# Mutations of a nanobody directed at a BrnT family toxin

The target is a BrnT family toxin from Eggerthellaceae.

Target sequence: MRFEYDQAKSKANLEKHGIDFEEGQRLWGDRNYIQFLVRCRGEERHGILARYGGAVWLAVITYRGSRTRIISIRKATAKEVSIYDKANNR

Starting nanobody, numbered sequentially along the chain: QVQLVESGGGLVQAGGSLRLSCAASGSSSIAVASGWYRQAPGKQRELVATIGQYGETLYADSVKGRFTISRDNAKNTVYLQMNSLKPEDTAVYYCRHLFVYGLNPREYWGQGTQVTVSS

The two are predicted to dock like this:
Amino acid sequence: MRFEYDQAKSKANLEKHGIDFEEGQRLWGDRNYIQFLVRCRGEERHGILARYGGAVWLAVITYRGSRTRIISIRKATAKEVSIYDKANNR
Amino acid sequence: QVQLVESGGGLVQAGGSLRLSCAASGSSSIAVASGWYRQAPGKQRELVATIGQYGETLYADSVKGRFTISRDNAKNTVYLQMNSLKPEDTAVYYCRHLFVYGLNPREYWGQGTQVTVSS
Repeated sequence: MRFEYDQAKSKANLEKHGIDFEEGQRLWGDRNYIQFLVRCRGEERHGILARYGGAVWLAVITYRGSRTRIISIRKATAKEVSIYDKANNR
Repeated sequence: QVQLVESGGGLVQAGGSLRLSCAASGSSSIAVASGWYRQAPGKQRELVATIGQYGETLYADSVKGRFTISRDNAKNTVYLQMNSLKPEDTAVYYCRHLFVYGLNPREYWGQGTQVTVSS
């Protein structure tokens, strides 16, 4: 999988949420991650819920050709952790 | 509006096989998880098998090695191959599909299909 992102947004994400988009690529190492549509208007955006470093994270992405563009990453809310757990029945 | 269509249940002798299928229609999204659950009379509904978006499976201990769950994403369909059936497998089997739309989980259940295993 090939990633791209805006460097300034990655830096801001690290400052705000404690993870930059380089480290955030490790979310795709969770064999139990789930992907779902979060916005269908205009350029489609997808949500990724994945476990990393003892926490569940939500990434928002879009696809640009063969590249995956990372838009934002933050820790999942309790509701979003519940979605991840329910999808993985664990 | 999502609709689930179950098929494949019935009466079978112990040691026999059945294949259940459950197709979801009315969704443009692929389910993030699907599964089979069963309920025998007087008992609570229990997990039989689940399959994740990328093919990861989980089985109840009582069915490991005998049952196989699979999915066809193009048809939004989940299957349960049940081999070496035992009378203890007699139950109503329910399929489940979990979809997530804009961070809103939507869980759909089938109406159930009876599986009866005679000795």

All structures and binding changes here are computed, not measured, and reflect how a prediction model rates each mutant's interface.

## V100M and L103F

Both mutations lie in the binder's CDR3, where Val100 rests on the target's Phe36 and Ile83, and Leu103 on its Phe36, Leu58 and Glu80. Benchmarked against the starting design, the mutant ranks higher for predicted binding and becomes the parent, the design on which further mutations are made. Met100 keeps the same partners, while Phe103 trades Glu80 for the target's Val38. Longer and broader side chains probably cover this hydrophobic patch more fully, although their contributions cannot be separated.

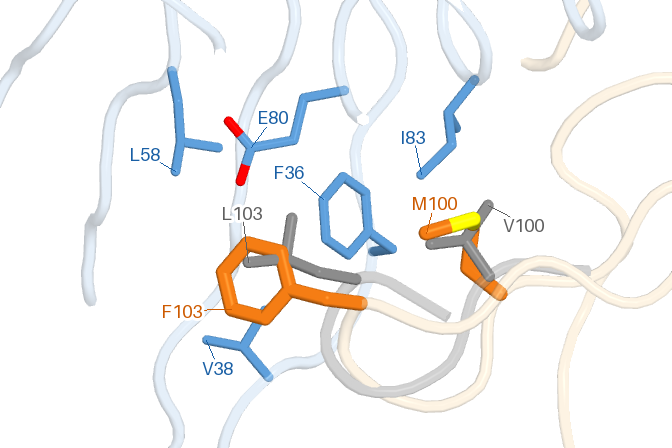
L103F and V100M beside the target's Phe36, Val38, Leu58, Glu80 and Ile83, with old side chains gray, new ones orange and target residues blue. Only one of the repeated predictions is pictured each time, with dashes for its possible hydrogen bonds; only those that persist from model to model count as bonds in the text.

## A33Y and R96D

The binder's Ala33, in CDR1, lies against Ala87 in a target helix, and Arg96, in CDR3, hydrogen-bonds to the backbone of the target's Lys86. With both mutations in place, the target is predicted to be engaged less well than by the parent. Tyr33 contacts Lys86 and Ala87, and Asp96 forms a salt bridge with Lys86. However, the binder's Leu98 loses Ala87 and its Pro105 gains the target's Lys79, so the bulky ring or the charge reversal may displace CDR3.

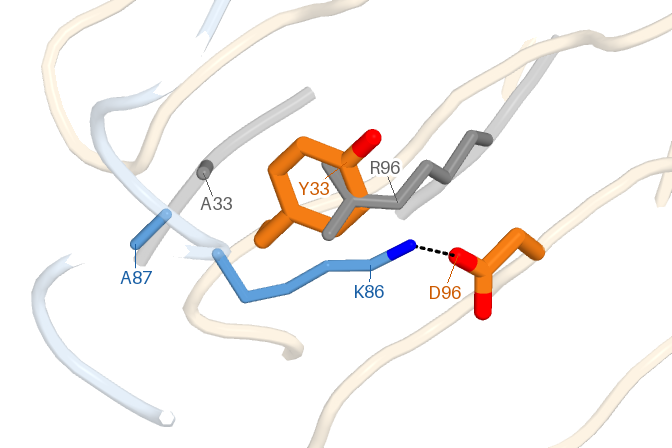
A33Y and R96D with the target's Lys86 and Ala87.

## V32I

Val32, in the binder's CDR1, sits against Ile34 on a target strand. It would seem that V32I leaves predicted affinity lower. Isoleucine retains Ile34 and also reaches the target's Ala87, so the contacts do not explain the decline. Space between strand and helix may be limited.

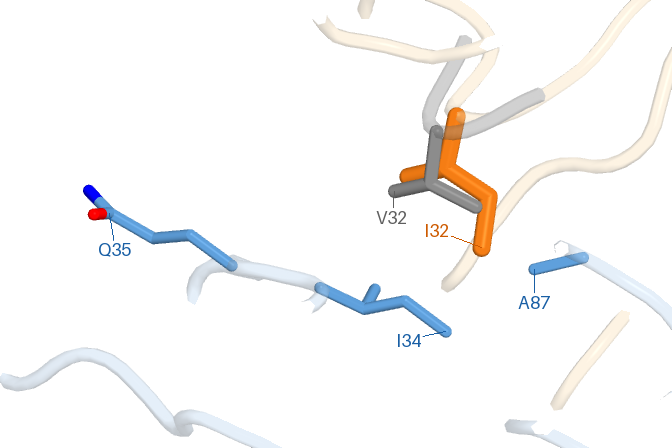
V32I with the target's Ile34, Gln35 and Ala87.

## V32L and R96G

These mutations replace the binder's Val32, which contacts the target's Ile34, and Arg96, which bonds to the Lys86 backbone. Predicted affinity is greatly reduced. Leu32 only grazes the target's Ile34, Gln35, Phe36, Ile83 and Ala87, and Gly96 makes no lasting contact. Looser packing and the missing hydrogen bond could both contribute.

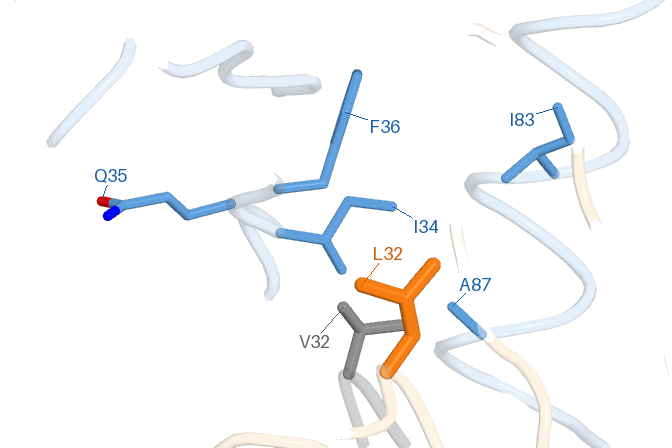
V32L with the target's Ile34, Gln35, Phe36, Ile83 and Ala87.

## R96F and P105T

In the binder's CDR3, Arg96 bonds to the target's Lys86 backbone and Pro105 leans on its Ile83. There is reason to expect that this pair makes binding much weaker. Thr105 still meets Ile83, but Phe96 finds no stable partner. The phenyl ring cannot donate arginine's hydrogen bond, and removing proline may also loosen the loop.

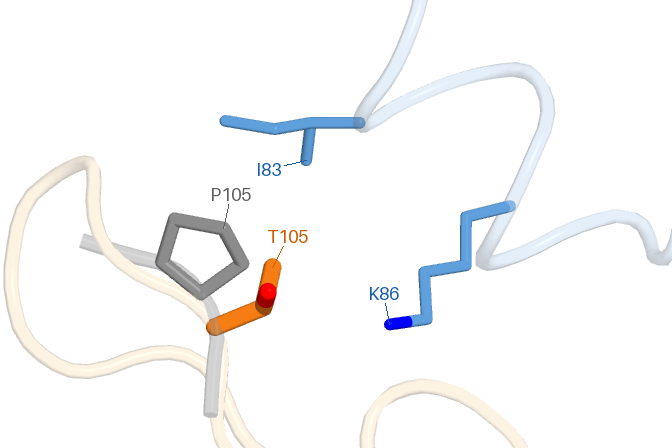
P105T with the target's Ile83 and Lys86.

## Q53F and F103N

The binder's Gln53, in CDR2, contacts the target's Gln35 and hydrogen-bonds to its backbone, while Phe103 covers the target's Phe36, Val38 and Leu58. The computed verdict is that binding worsens sharply. The mutant cannot be placed reliably on the target. Exchanging a hydrogen-bonding group for a ring, and a ring for a small polar group, plausibly mismatches both sites.

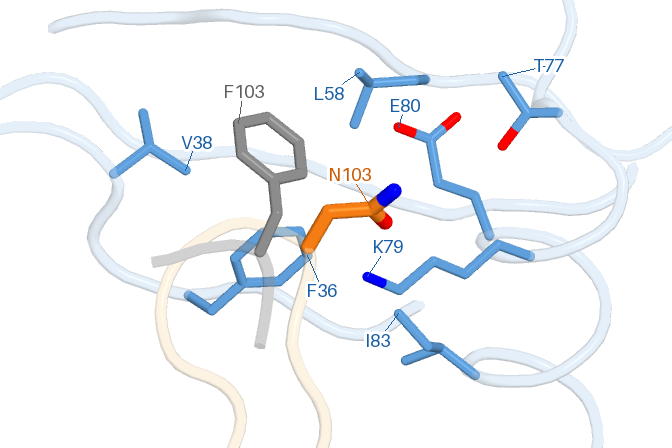
F103N laid onto the parent's pose, with target residues including Phe36, Val38 and Leu58.

## E56V and L98V

Glu56, in the binder's CDR2, skims the target's Arg31 and Asn32, and Leu98, in CDR3, lies on its Lys86 and Ala87. Relative to the parent, the mutant ranks far lower for predicted binding. Val56 settles against Arg31, but Val98 has no consistent contact, suggesting that valine is too short to reach the helix.

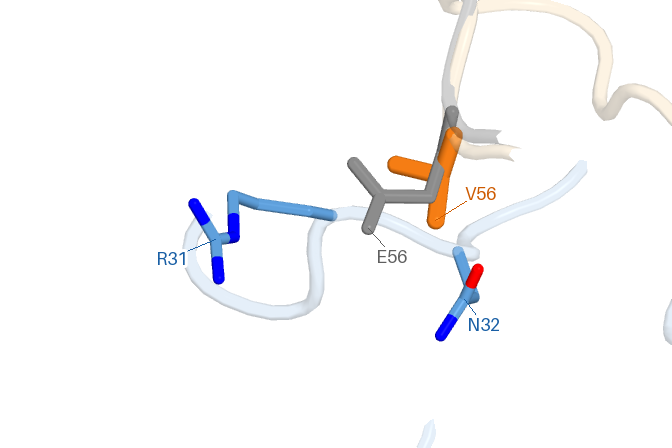
E56V with the target's Arg31 and Asn32.

## R96H

This mutation alters only the binder's Arg96, the hydrogen-bond donor to the target's Lys86 backbone. With R96H in place, modelled engagement is poorer than the parent's. Histidine holds no persistent contact. Since no other mutation accompanies it, the result suggests that arginine's reach and hydrogen bonding matter here.

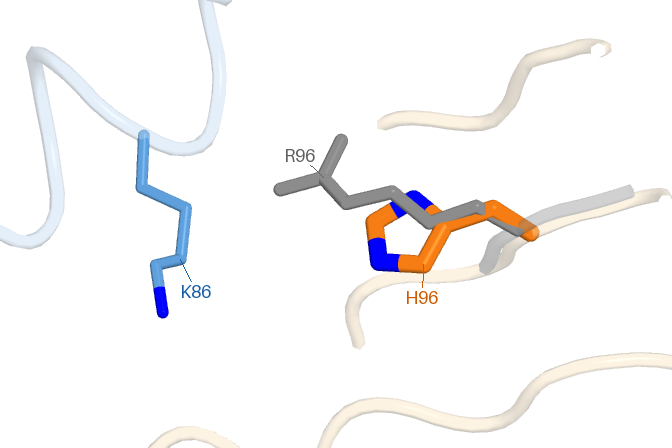
R96H with the target's Lys86.

## Q53D and M100T

The binder's Gln53 bonds to the backbone of the target's Gln35, and Met100 packs against its Phe36 and Ile83. These mutations appear to leave predicted affinity much lower. The nanobody adopts a different pose, with Asp53 scarcely reaching Gln35 and Thr100 lying on the target's Tyr63. Shorter, more polar side chains probably fail to anchor the original arrangement.

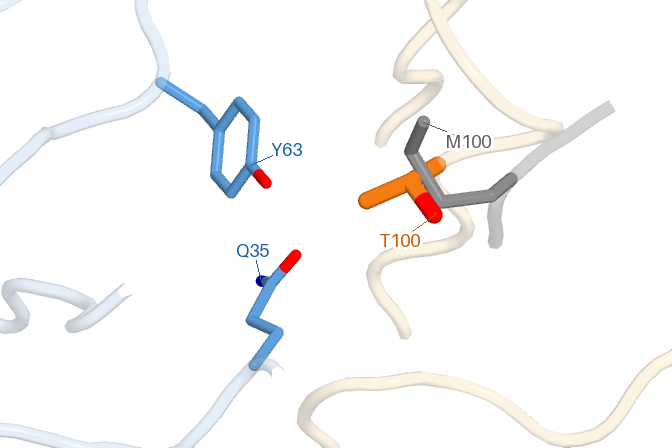
M100T with the target's Gln35 and Tyr63, the parent being laid onto the new pose.

## Q53E and G102N

Here the binder's Gln53, partner of the target's Gln35, changes together with Gly102, which brushes the target's strand from Phe36 to Val38. Computed affinity drops steeply. No dependable pose emerges, so any explanation is tentative. Glutamate lacks glutamine's hydrogen-bond donor, and a side chain at position 102 may crowd the strand.

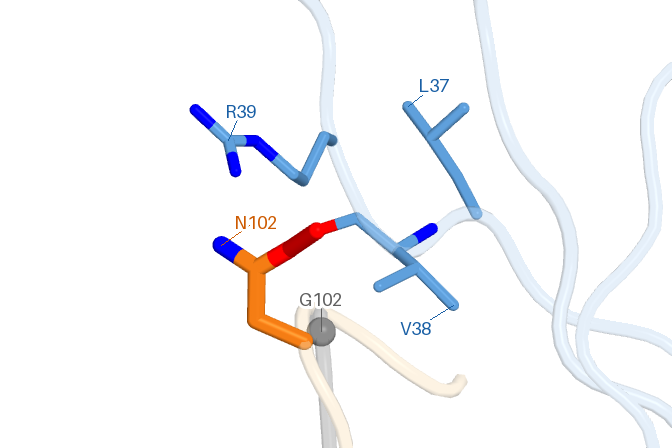
G102N with the target's Leu37, Val38 and Arg39.

## V32L and E56L

The binder's Val32 contacts the target's Ile34, whereas Glu56 only approaches its Arg31 and Asn32. The two leucines are expected to make binding much weaker. Leu32 again skims the strand and Ala87 without settling, and Leu56 makes marginal contact with the target's Asn32 and Asn89. Both mutants carrying V32L fare badly, which suggests a poor fit, though neither isolates it.

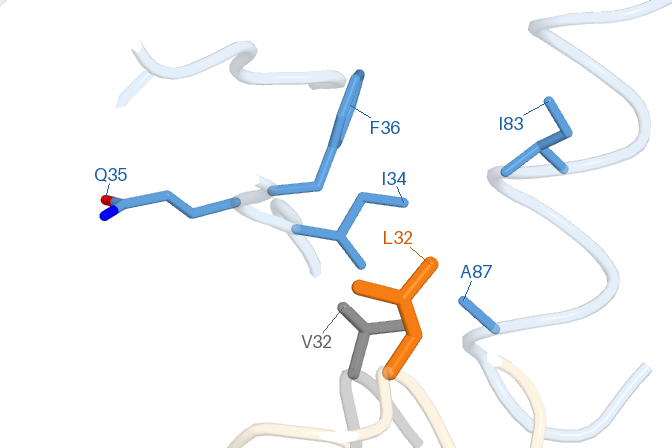
V32L with the target's Ile34, Gln35, Phe36, Ile83 and Ala87.

## E56Q and F103W

Glu56 of the binder lies loosely by the target's Arg31 and Asn32, and Phe103 sits on its Phe36, Val38 and Leu58. In the model's verdict, binding worsens. Trp103 keeps those partners and Gln56 remains peripheral, so the contacts offer little explanation. The indole may be too large for the patch, or the lost negative charge may matter.

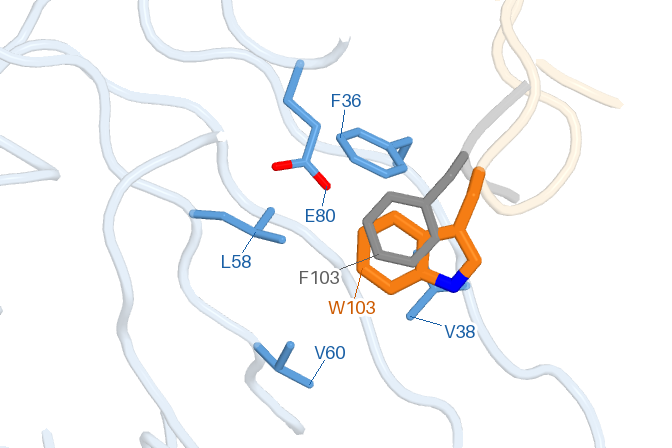
F103W with the target's Phe36, Val38, Leu58, Val60 and Glu80.

## Y54R and E56T

In the binder's CDR2, Tyr54 rests on the target's Tyr33, and Glu56 hardly engages the neighboring Arg31 and Asn32. Compared with the parent, this mutant ranks higher for predicted binding, and both mutations are carried forward. Arg54 packs against Arg31 and Tyr33 and hydrogen-bonds to the latter, while Thr56 contacts and hydrogen-bonds to Asn32. This polar target loop seems to favor well-placed hydrogen bonds, though either mutation could account for the gain.

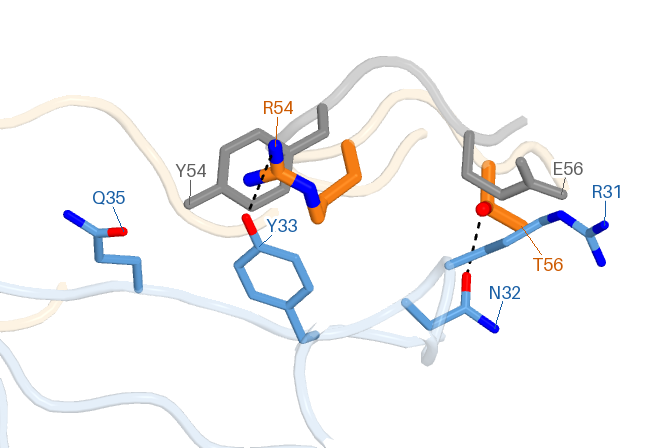
Y54R and E56T with the target's Arg31, Asn32, Tyr33 and Gln35.

## R54Y and T56D

The binder's Arg54 and Thr56, bonded to the target's Tyr33 and Asn32 respectively, now become tyrosine and aspartate. The target is predicted to be held less well than by the parent. Tyr54 lies on Tyr33 and bonds to the target's Gln35, Asp56 forms a salt bridge with its Arg31, and the binder's Arg96 regains the Lys86 backbone. These interactions apparently do not make up for the lost bonds to the loop.

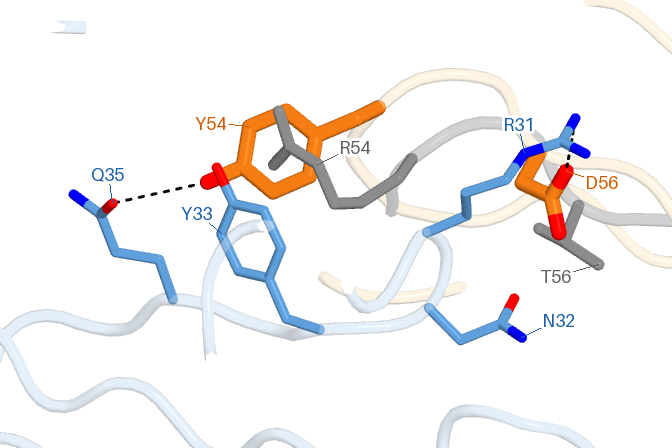
R54Y and T56D with the target's Arg31, Asn32, Tyr33 and Gln35.

## G52S and N104G

Gly52 in the binder's CDR2 and Asn104 in CDR3 make only glancing contact with the target's Ala87 and Lys79, respectively. The pair would seem to lower predicted affinity. Ser52 remains marginal and Gly104 has no firm partner. Elsewhere, the binder's Ser29 bonds to the target's Leu37 backbone and Gln53 gains Ile34, but Thr56 no longer packs on Asn32. The mutations may therefore act indirectly, through loop shape.

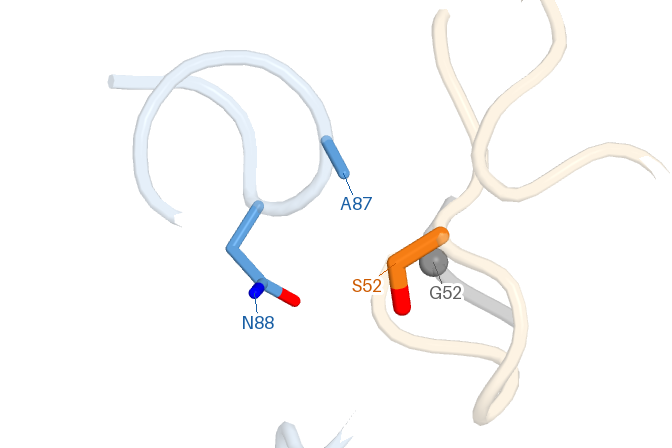
G52S with the target's Ala87 and Asn88.

## L98K and F103I

The binder's Leu98 rests on the target's Lys86 and Ala87, and Phe103 on its Phe36, Val38 and Leu58. Modelled affinity is reduced. Both replacements touch the target only lightly, and Thr56 loses its packing on Asn32, although the binder's Asn104 gains a hydrogen bond to the target's Lys79. Lysine may be repelled by Lys86, and isoleucine probably lacks the ring's reach.

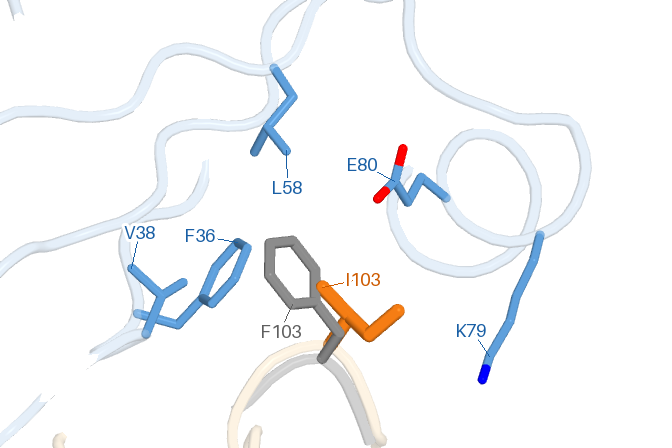
F103I with the target's Phe36, Val38, Leu58, Lys79 and Glu80.

## T56K and P105L

Thr56 of the binder hydrogen-bonds to the target's Asn32, and Pro105 contacts its Ile83. These mutations are expected to make binding neither appreciably stronger nor weaker, and the parent is retained. Lys56 meets Asn32 without the bond, while Leu105 spans Ile83 and Lys86. The binder's Phe103 backbone and Asn104 bond to the target's Lys79, but Leu98 loses Ala87. Gains and losses plausibly cancel.

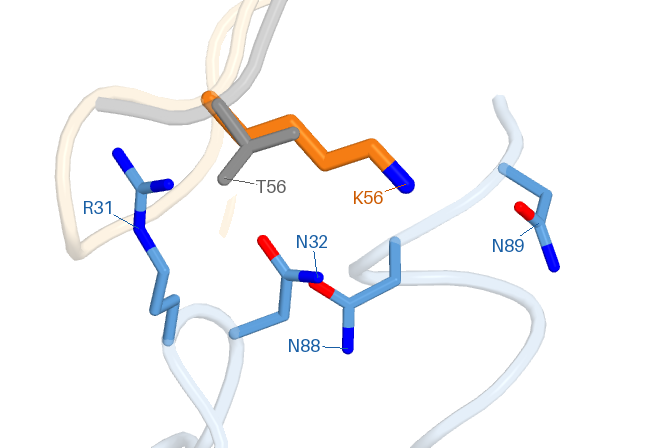
T56K with the target's Arg31, Asn32, Asn88 and Asn89.

## A33G

This mutation removes the methyl group with which the binder's Ala33 contacts the target's Ala87. The computed verdict is improved binding, and the mutant becomes the parent. Gly33 makes only faint contact with Ala87, but the binder's Gln53 now packs against the target's Ile34. Extra room or backbone freedom may let the neighboring residues seat more closely.

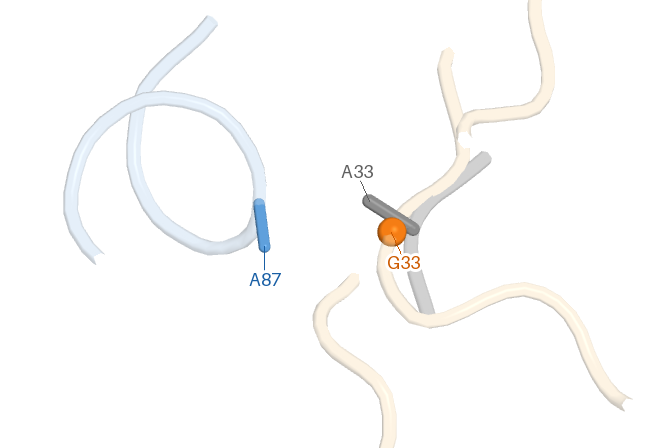
A33G with the target's Ala87.

## L98V

The binder's Leu98, which lies on the target's Lys86 and Ala87, is shortened without any accompanying mutation. Against the parent, L98V ranks lower for predicted binding. Val98 just reaches Lys86, and the binder's Gln53 loses Ile34. A hydrogen bond from framework Tyr37 to the target's Asn89 and a contact from Pro105 to Lys86 evidently do not compensate, supporting the inference that leucine's length is useful.

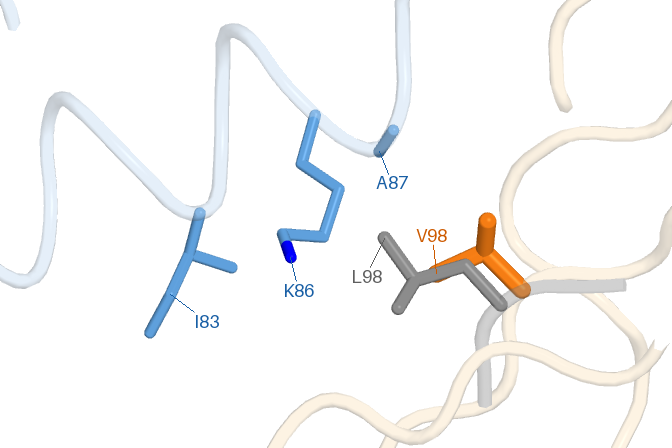
L98V with the target's Ile83, Lys86 and Ala87.

## The resulting design and the target's preferences

The best design carries A33G, Y54R, E56T, V100M and L103F. Its interface is modelled with confidence, and its predicted binding is far better than that of the starting nanobody.

Final sequence: QVQLVESGGGLVQAGGSLRLSCAASGSSSIAVGSGWYRQAPGKQRELVATIGQRGTTLYADSVKGRFTISRDNAKNTVYLQMNSLKPEDTAVYYCRHLFMYGFNPREYWGQGTQVTVSS

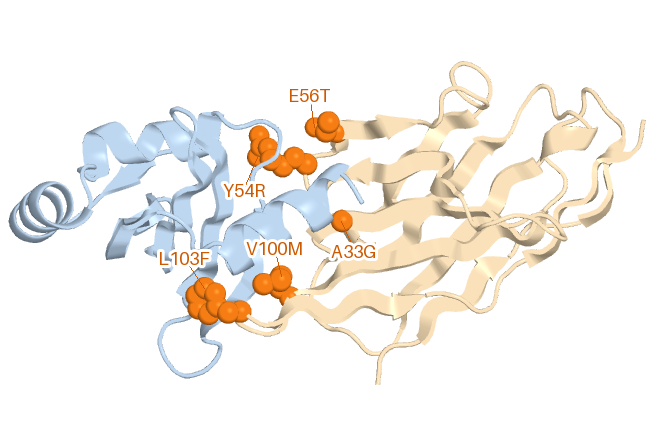
The final complex, with the target pale blue, the binder pale orange and side chains that differ from the start as orange spheres.

The predictions favor hydrophobic CDR3 side chains with sufficient reach: Met100 on the target's Phe36 and Ile83, Phe103 on its Phe36, Val38 and Leu58, and Leu98 on its Lys86 and Ala87. The binder's Pro105 adds packing on Ile83, and Glu107 forms a salt bridge with Lys86. Arginine is preferred at binder position 96, where it finally bonds to the backbone of the target's Arg90.

In CDR2, the favored residues form hydrogen bonds: Gln53 with the target's Gln35 backbone, Arg54 with its Tyr33 and Thr56 with its Asn32. In CDR1, the preference is for compact residues, with Val32 against the target's Ile34 and Ala87 and glycine at position 33.

Single mutations argue against enlarging Val32, shortening Leu98 or replacing Arg96 with histidine. Paired mutations, which are less conclusive, caution against altering Gln53, adding a side chain at position 102, or placing small polar residues at 100 and 103. A new salt bridge or a wider set of contacts does not in itself ensure better predicted binding.